Antibody variants against a Christensenella HPt domain-containing protein

The antibody covers a mostly helical surface of an HPt domain-containing protein from Christensenella. Phenylalanine, leucine, valine and methionine side chains make part of this surface hydrophobic, and several lysines and arginines give the rest a positive character. The binder is an Fv of 225 residues. All structures and outcomes here are computed, so statements about binding describe the quality of a predicted interface and rest on no experiment.

Target sequence: MNREKLIAAGIDYDDGLKRMSGNEALYEKFLIKFLQDDNIHILGKSGQVDTDTVFRAVHTLKGVSATLGIKELAEACDVICKKIRAGETDYELNEVYRRYGNVAQAIEAEVK

Starting design: VH: QITLKESGPTLVKPTQTLTLTCTVSGFSLTSYNVHWIRQPPGKALEWLGVIDTDGDAWYNAAFMSRLTITKDNSKNQVVLTMNNMDPVDTATYYCARQIAMLLFFDYWGQGTLVTVSS VL: DIQMTQSPSSLSASVGDRVTITCKASQDIGKDLAWYQQKPGKAPKLLIYDADFRETGVPDRFSGSGYGTDFTFTISSLQPEDIATYFCQQYYIQLPTFGQGTKLEIK

Predicted starting complex, target first:
Amino acid sequence: MNREKLIAAGIDYDDGLKRMSGNEALYEKFLIKFLQDDNIHILGKSGQVDTDTVFRAVHTLKGVSATLGIKELAEACDVICKKIRAGETDYELNEVYRRYGNVAQAIEAEVK
Amino acid sequence: QITLKESGPTLVKPTQTLTLTCTVSGFSLTSYNVHWIRQPPGKALEWLGVIDTDGDAWYNAAFMSRLTITKDNSKNQVVLTMNNMDPVDTATYYCARQIAMLLFFDYWGQGTLVTVSS
Amino acid sequence: DIQMTQSPSSLSASVGDRVTITCKASQDIGKDLAWYQQKPGKAPKLLIYDADFRETGVPDRFSGSGYGTDFTFTISSLQPEDIATYFCQQYYIQLPTFGQGTKLEIK
């Protein structure tokens, strides 16, 4: 994958690679597997599932995003986690979807 | 019910090759990564390596020259092979299932003690 | 490598006591820390990940906290079935490392 293109899309490649102990092939494989992560689809059903299911999905997406160096998505997920823990019910997922979409598009463009 | 179970020899002589089998049930090896982790007596757990859903393996650099992990998806088996065993390799060996893409483990086998001695 | 240091190595407490175990990382790991329970002769069991997030089915008396290098695991009211060894694990890098464990006994 092209490092500069991923960085331009908001993927901190060097941080993600550091978390993979410098294994570039492993890191890039995990970026591809991120496109298959079901948690974003669970969030798409947030009005149809209970709050605990939404919380677990967004919390997992936060952790996975942080591990891959997808920091802005991890931060957007963390905001939602904090709102749910505070008992708020009117939180909006728009920023999560926007950050996810940008990253997913960038990864897809690098897959051959 | 999700289970993992380690099997193989409990006594190995120095320089011999250890082969351990992890038999899994309640999940598919095409859907989850399986890891090998060991604990020497009185010491911390040590991560050895992983085999992923595609059959690709990664190893702790400290062991990678001696270590091979393979699997047979149809037999629900993950196999650890470790060459040139030494008394310091005496440990309880565990297999464990990885949760999502995060490197921590939701289900473990009970472990098998392998003793390396003359 | 990231070294994980637990304290104490063993602990004896009474039923109903508050128990605290600490784990220190040799570098900043954010919240990428898990806690496990291993009862004698049994497989390890995941209790907590993300430093403070309880796994499904784990009783409320188990909790975790911390960020960066210093982490705490707490049992708010010790029960007889909590006799076990407890250990932490970092997953900040894709080379997991573990604390040496804390053996908990009921006196």
């Amino acid at each position: 994958m092209n490092r500069e293109k991923l960085i331009a899309a908001g993927i901190d490649y060097d941080d993600g690679l550091k978390r993979m102990s410098g294994n570039e092939a492993l890191y890039e494989k995990f970026l591809i597997k991120f496109l298959q992560d079901d948690n974003i689809h669970i969030l798409g059903k947030s009005g149809q599932v209970d709050t605990d299911t939404v919380f677990r999905a967004v919390h997992t997406l936060k952790g996975v995003s942080a591990t891959l160096g997808i920091k802005e998505l991890a931060e957007a997920c963390d905001v939602i986690c904090k709102k749910i823990r505070a008992g708020e019910t009117d939180y909006e997922l728009n920023e999560v979807y926007r950050r996810y979409g940008n990253v997913a598009q960038a990864i897809e463009a690098e897959v051959k | 019910q999700i289970t993992l179970k380690e099997s193989g020899p409990t006594l190995v002589k120095p320089t011999q090759t250890l082969t351990l089998t992890c038999t899994v049930s309640g999940f598919s090896l095409t859907s989850y990564n399986v890891h090998w982790i060991r604990q020497p007596p009185g010491k911390a757990l040590e991560w050895l390596g992983v085999i992923d859903t595609d059959g690709d393996a990664w190893y702790n650099a400290a062991f990678m020259s001696r270590l091979t992990i393979t699997k047979d998806n149809s037999k629900n088996q993950v196999v650890l092979t470790m060459n040139n065993m030494d008394p310091v390799d005496t440990a309880t060996y565990y297999c464990a299932r990885q949760i999502a893409m995060l490197l921590f483990f939701d289900y473990w086998g009970q472990g098998t003690l392998v003793t390396v001695s003359s | 490598d990231i070294q994980m240091t637990q304290s104490p190595s063993s602990l004896s407490a009474s039923v109903g006591d508050r128990v605290t175990i600490t784990c220190k990382a040799s570098q900043d790991i954010g919240k990428d820390l898990a806690w496990y329970q291993q009862k004698p002769g049994k497989a390890p069991k995941l209790l907590i990940y993300d430093a403070d997030f309880r796994e499904t089915g784990v009783p409320d008396r188990f909790s975790g906290s911390g960020y960066g290098t210093d982490f705490t695991f707490t049992i708010s009211s010790l029960q007889p079935e909590d006799i076990a060894t407890y250990f932490c694990q970092q997953y900040y890098i894709q080379l997991p490392t573990f604390g040496q464990g804390t053996k908990l006994e009921i006196k």

Binder residues carry H: or L: for the heavy or light chain and are numbered sequentially along each, not by an antibody scheme. Residues without a prefix belong to the target. Each step mutates the template, meaning the best design so far.

In the starting model, three CDR-H2 aspartates form salt bridges with Lys29, and one also reaches Lys33. CDR-H3 lies against Phe30, Phe34, Gly63 and Val64. CDR-L2 covers Phe55, Arg56 and His59, while CDR-L1 and CDR-L3 meet at Arg19.

Step 1 makes L:Gln94Ser, and the predicted effect is negative. The glutamine, in CDR-L3, rests against Met20 and shares a backbone-to-backbone hydrogen bond with Arg19. With serine the complex cannot be modelled reliably, so there are no new contacts to compare. Serine may simply be too short to cover Met20. The starting design remains the template.

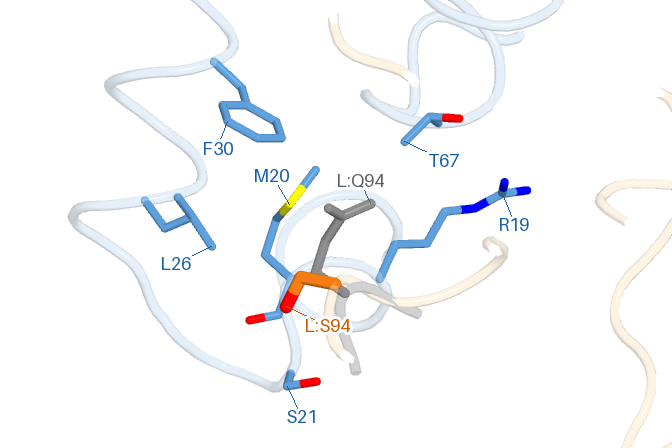
L:Gln94Ser near Arg19, Met20 and Leu26, with the old side chain gray, the new one orange and target residues blue. Each close-up shows one of several predicted models, with close polar atoms joined by dashes; the text goes by what most predictions agree on, which may be fewer bonds.

Step 2 tries L:Gln94Phe, which is superior by the score. Phenylalanine keeps both of the glutamine's contacts and also reaches Leu26. Elsewhere, H:Trp58 gains contact with Ala25 and H:Leu103 with Phe30. A large nonpolar ring probably suits the Met20 and Leu26 surface better than a polar amide does. L:Phe94 joins the template.

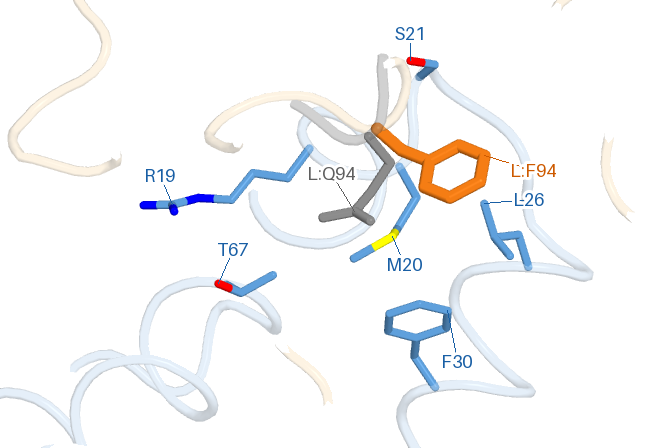
L:Gln94Phe with target residues Arg19, Met20, Leu26 and Phe30.

Step 3 combines L:Arg54Leu with L:Phe94Leu; the pair is inferior by the score and is dropped. In CDR-L2, L:Arg54 only grazes Arg56, whereas its replacement makes a backbone hydrogen bond to it. L:Leu94 holds on to Arg19 and Met20 and adds a backbone hydrogen bond to Ser21, but no longer reaches Leu26. That lost packing may outweigh the added bonds, although neither mutation is tested alone.

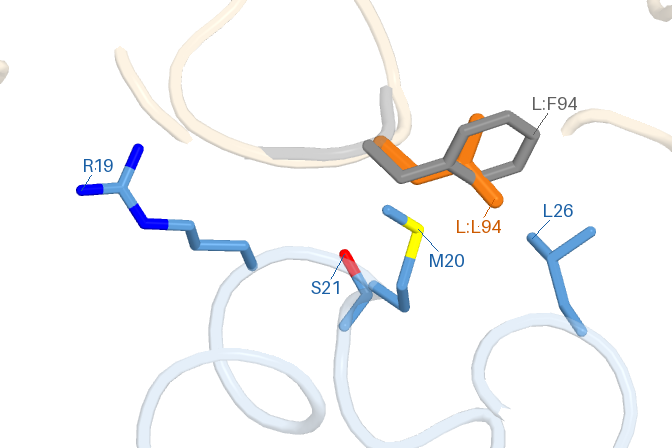
L:Phe94Leu beside Arg19, Met20, Ser21 and Leu26.

In step 4, L:Phe53His has a negative predicted effect. This CDR-L2 phenylalanine lies across Phe55, Arg56 and His59, and histidine retains only Phe55. The salt bridges from L:Asp50 to Lys62 and from L:Asp52 to Arg85 also disappear. The larger, less polar ring seems to help seat the whole loop, and it stays.

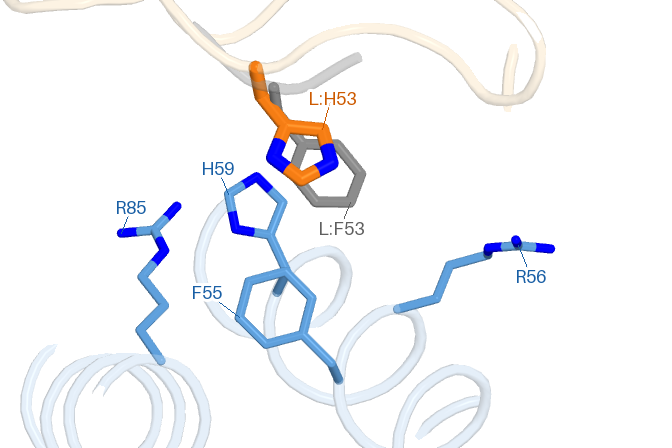
L:Phe53His among Phe55, Arg56, His59 and Arg85.

Step 5, L:Thr56Val, leaves the score about level. Valine has threonine's shape without its hydroxyl, so a hydrogen bond from CDR-L2 to Arg56 becomes a packing contact, while L:Phe53 loses touch with that arginine. The hydrogen bond appears replaceable, but the exchange offers no advantage and the template keeps threonine.

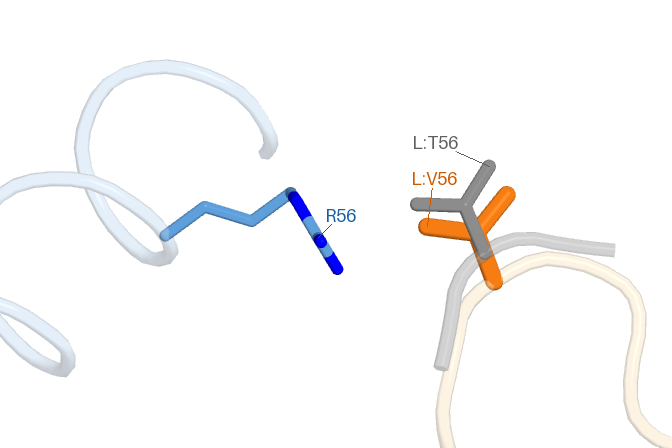
L:Thr56Val next to the target's Arg56.

Step 6 introduces H:Met101Leu, with a positive predicted effect. The CDR-H3 methionine touches Phe30, Lys33, Phe34, Val64 and Leu68, and leucine keeps all but Leu68, so the contacts alone do not explain the gain. One possibility is that leucine, being less flexible, gives up less freedom on settling into this hydrophobic patch. H:Leu101 is carried forward alongside L:Phe94.

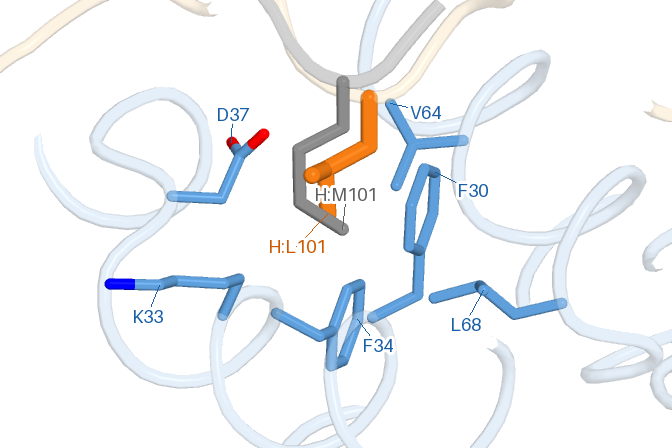
H:Met101Leu with Phe30, Lys33, Phe34, Val64 and Leu68.

Step 7 pairs H:Leu101Ile with H:Leu103Ile, and the result is inferior by the score. H:Ile101 keeps the leucine's partners and regains Leu68, while H:Ile103 meets Phe30 as its predecessor does. No lost contact accounts for the decline. Isoleucine branches next to the backbone and may fit CDR-H3 less comfortably at either position. Both leucines stay.

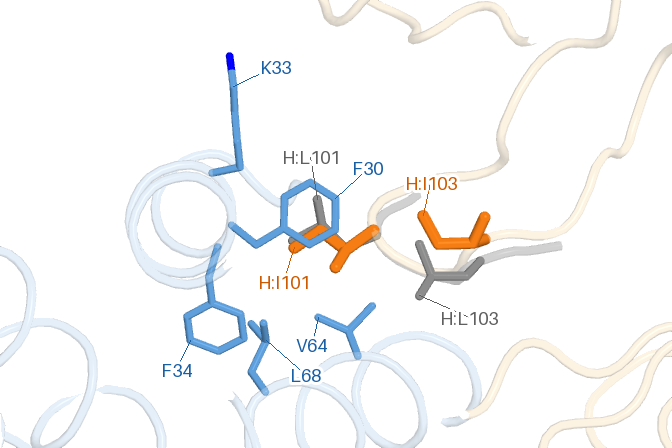
H:Leu101Ile and H:Leu103Ile near Phe30, Phe34, Val64 and Leu68.

Step 8 makes L:Asp32Lys and L:Ile93Gln, whose joint predicted effect is neutral. The CDR-L1 aspartate's salt bridge with Arg19 is lost, and lysine merely brushes Arg19, Gly63, Ala66 and Thr67. In CDR-L3, glutamine trades the isoleucine's packing against Lys18 for a hydrogen bond to that residue's backbone and contact with Arg19. Either these gains offset the loss or the salt bridge contributes little. Neither mutation is kept.

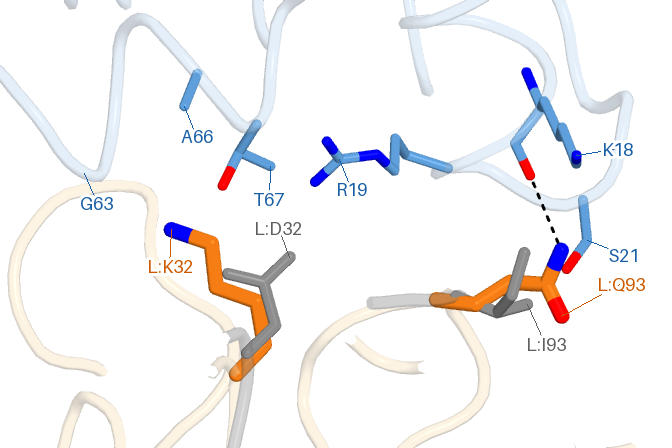
L:Asp32Lys and L:Ile93Gln with Lys18, Arg19, Gly63 and Thr67.

At the same positions, step 9 tries L:Asp32Gln and L:Ile93Trp and scores about the same as the template. In place of the Arg19 salt bridge, glutamine forms hydrogen bonds with Thr67 and the Gly63 backbone. Tryptophan covers Arg19 as well as Lys18, but H:Leu101 and H:Leu103 both lose Phe30. Gains on the light chain may be balanced by losses on the heavy chain, and the template is unchanged.

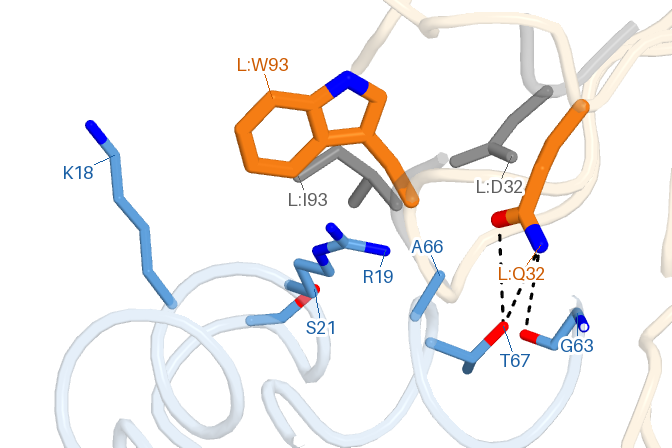
L:Asp32Gln and L:Ile93Trp beside Lys18, Arg19, Gly63 and Thr67.

For H:Leu102Tyr in step 10, the predicted effect is negative. This CDR-H3 leucine sits over Gly63 and Val64. Tyrosine keeps both, adds packing against Thr60 and hydrogen-bonds to its backbone, so the contacts give no reason for the result. Glycine lets a partner come very close to a helix, and a long ring with a polar tip may be awkward at such close quarters. Leucine is retained.

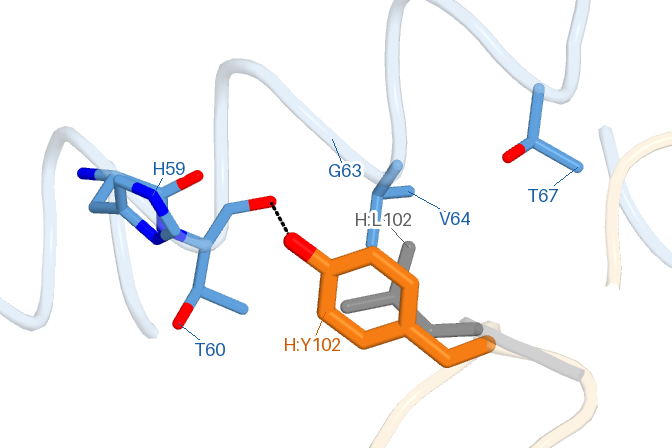
H:Leu102Tyr near Thr60, Gly63 and Val64.

Step 11 makes L:Tyr92Lys, with no appreciable predicted effect. The CDR-L3 tyrosine leans on Arg19, whereas lysine puts a positive charge near that positive side chain. The exchange looks unfavorable, but a flexible lysine may be screened by solvent. The template keeps tyrosine.

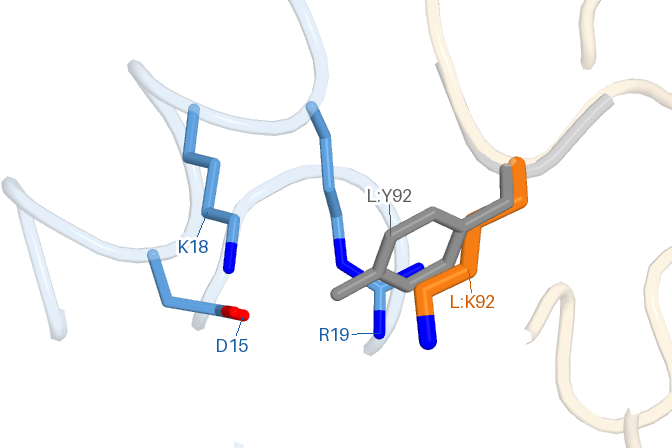
L:Tyr92Lys with Asp15, Lys18 and Arg19.

Step 12 joins H:Trp58Tyr to L:Ile93Thr and is far inferior by the score. The CDR-H2 tryptophan spans Ala25 and Leu26, while tyrosine reaches only Leu26. Threonine gives up the packing against Lys18 and just skims Lys18, Arg19 and Ser21. A new contact between L:Phe94 and Phe30 does not make up the difference. Since L:Ile93 is replaced without net harm in steps 8 and 9, losing the tryptophan is the likelier cause, though it is not isolated. Both mutations are discarded.

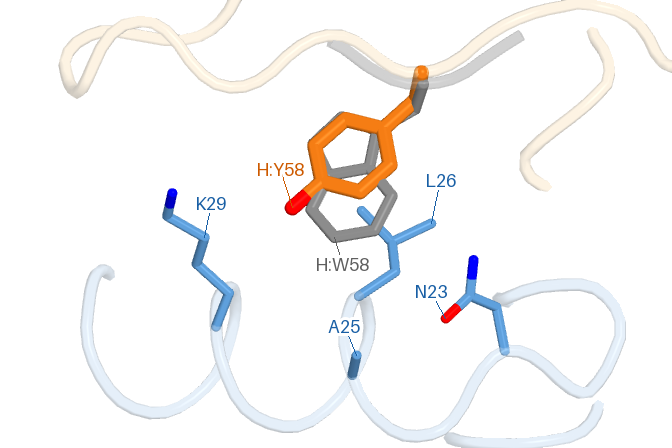
H:Trp58Tyr beside Asn23, Ala25, Leu26 and Lys29.

In step 13, L:Tyr92Gln and L:Ile93Gln together roughly match the template's score. L:Gln92 retains little of the tyrosine's contact with Arg19, while L:Gln93 lies against Arg19 instead of Lys18. One neighbor may be covering for the other, and together with step 11 this suggests that the tyrosine ring is dispensable. Nothing is carried forward.

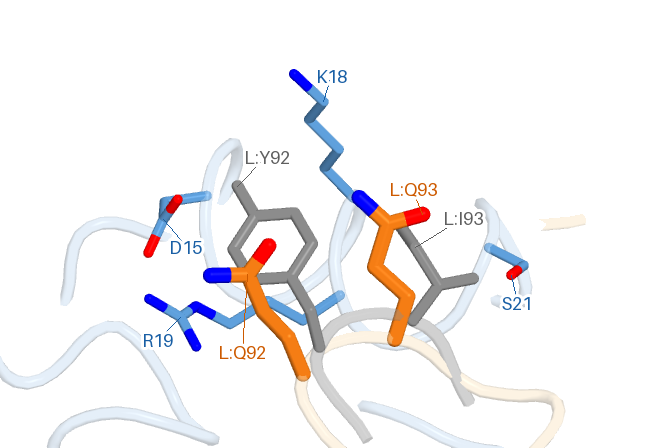
L:Tyr92Gln and L:Ile93Gln near Asp15, Lys18, Arg19 and Ser21.

Step 14 combines H:Asp54Gly and L:Phe53Glu, and the predicted effect is strongly negative. In the template, H:Asp54 lies against Lys29 and forms salt bridges with Lys29 and Lys33, while L:Phe53 contacts Phe55 and His59. The variant yields no trustworthy model of the complex. Removing an acid from the lysine pair and placing a charge against an aromatic surface could each be costly, and their shares cannot be separated. The template stands.

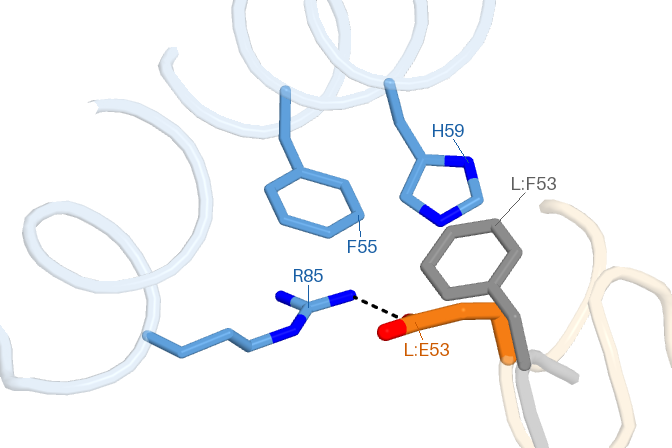
L:Phe53Glu with Phe55, His59 and Arg85.

The predicted effect of H:Thr53Ser, in step 15, is neutral. Both residues hydrogen-bond from CDR-H2 to Lys33, which suggests that threonine's extra methyl group matters little. Threonine remains in the template.

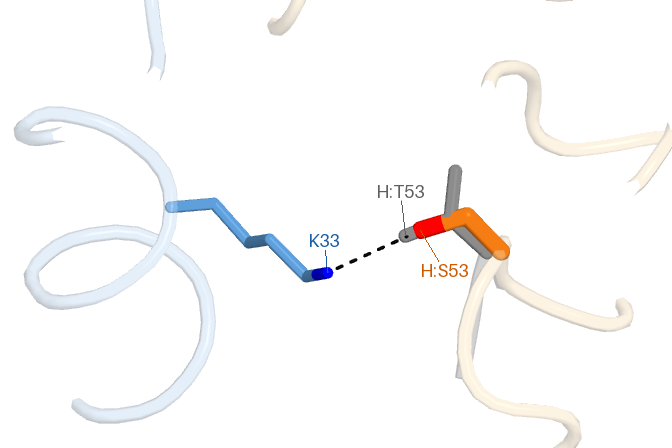
H:Thr53Ser next to the target's Lys33.

Step 16 makes H:Ile99Phe and L:Gly30Glu, a pair that is far superior by the score. Neither original residue has a consistent contact with the target. Phenylalanine now reaches from CDR-H3 to Thr60, and glutamate in CDR-L1 forms a salt bridge with Arg19. L:Arg54 also gains a backbone hydrogen bond to Arg56, while H:Asp54 loses its packing against Lys29 but keeps its salt bridges. The benefit plausibly comes from giving idle positions suitable partners, although neither mutation can be credited alone. Both enter the template.

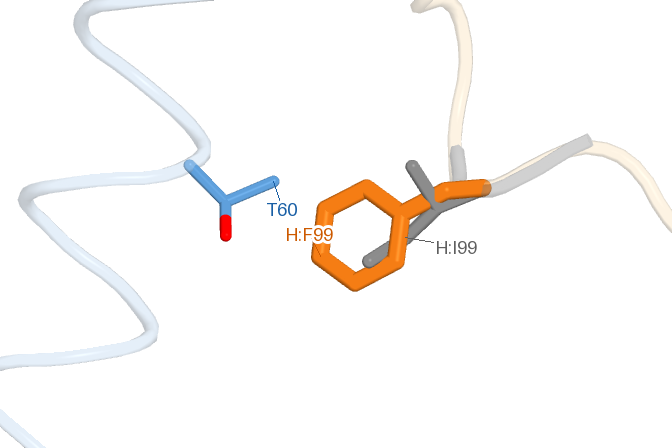
H:Ile99Phe beside the target's Thr60.

The step 16 design is the best overall and is far superior to the start by the score. It carries H:Ile99Phe, H:Met101Leu, L:Gly30Glu and L:Gln94Phe, and its interface is predicted with confidence.

Final design: VH: QITLKESGPTLVKPTQTLTLTCTVSGFSLTSYNVHWIRQPPGKALEWLGVIDTDGDAWYNAAFMSRLTITKDNSKNQVVLTMNNMDPVDTATYYCARQFALLLFFDYWGQGTLVTVSS VL: DIQMTQSPSSLSASVGDRVTITCKASQDIEKDLAWYQQKPGKAPKLLIYDADFRETGVPDRFSGSGYGTDFTFTISSLQPEDIATYFCQQYYIFLPTFGQGTKLEIK

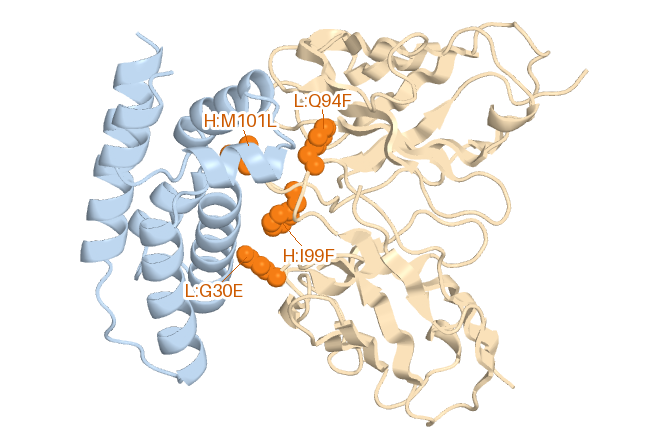
The whole final complex, with the target pale blue, the binder pale orange and the side chains that differ from the start as orange spheres.

Against this target, the predictions favor well-fitted hydrophobic side chains accompanied by acids facing the basic residues. The favored aromatics are L:Phe94 on Met20 and Leu26, L:Phe53 on Phe55, Arg56 and His59, and probably H:Trp58 on Ala25 and Leu26. In CDR-H3, H:Leu101, H:Leu102 and H:Leu103 cover the patch formed by Phe30, Phe34, Gly63 and Val64. H:Phe99 at Thr60 and L:Glu30 at Arg19 are favored as a pair. The best model also sets H:Asp52, H:Asp54 and H:Asp56 against the Lys29 and Lys33 site, L:Asp50 against His59 and Lys62, and L:Glu55 against Arg56, though none of these acids is tested alone.

The predictions leave room for conservative changes at H:Thr53 and L:Thr56, and for broader ones at L:Tyr92 and, in some combinations, L:Asp32 and L:Ile93. They disfavor smaller or more polar replacements for L:Phe53 and L:Phe94, tyrosine in place of H:Leu102, and the isoleucine pair in CDR-H3. The steepest declines come with the double mutations that remove H:Trp58 or H:Asp54. An added hydrogen bond is not enough reason to accept a mutation here, particularly when it replaces a hydrophobic side chain that already fits.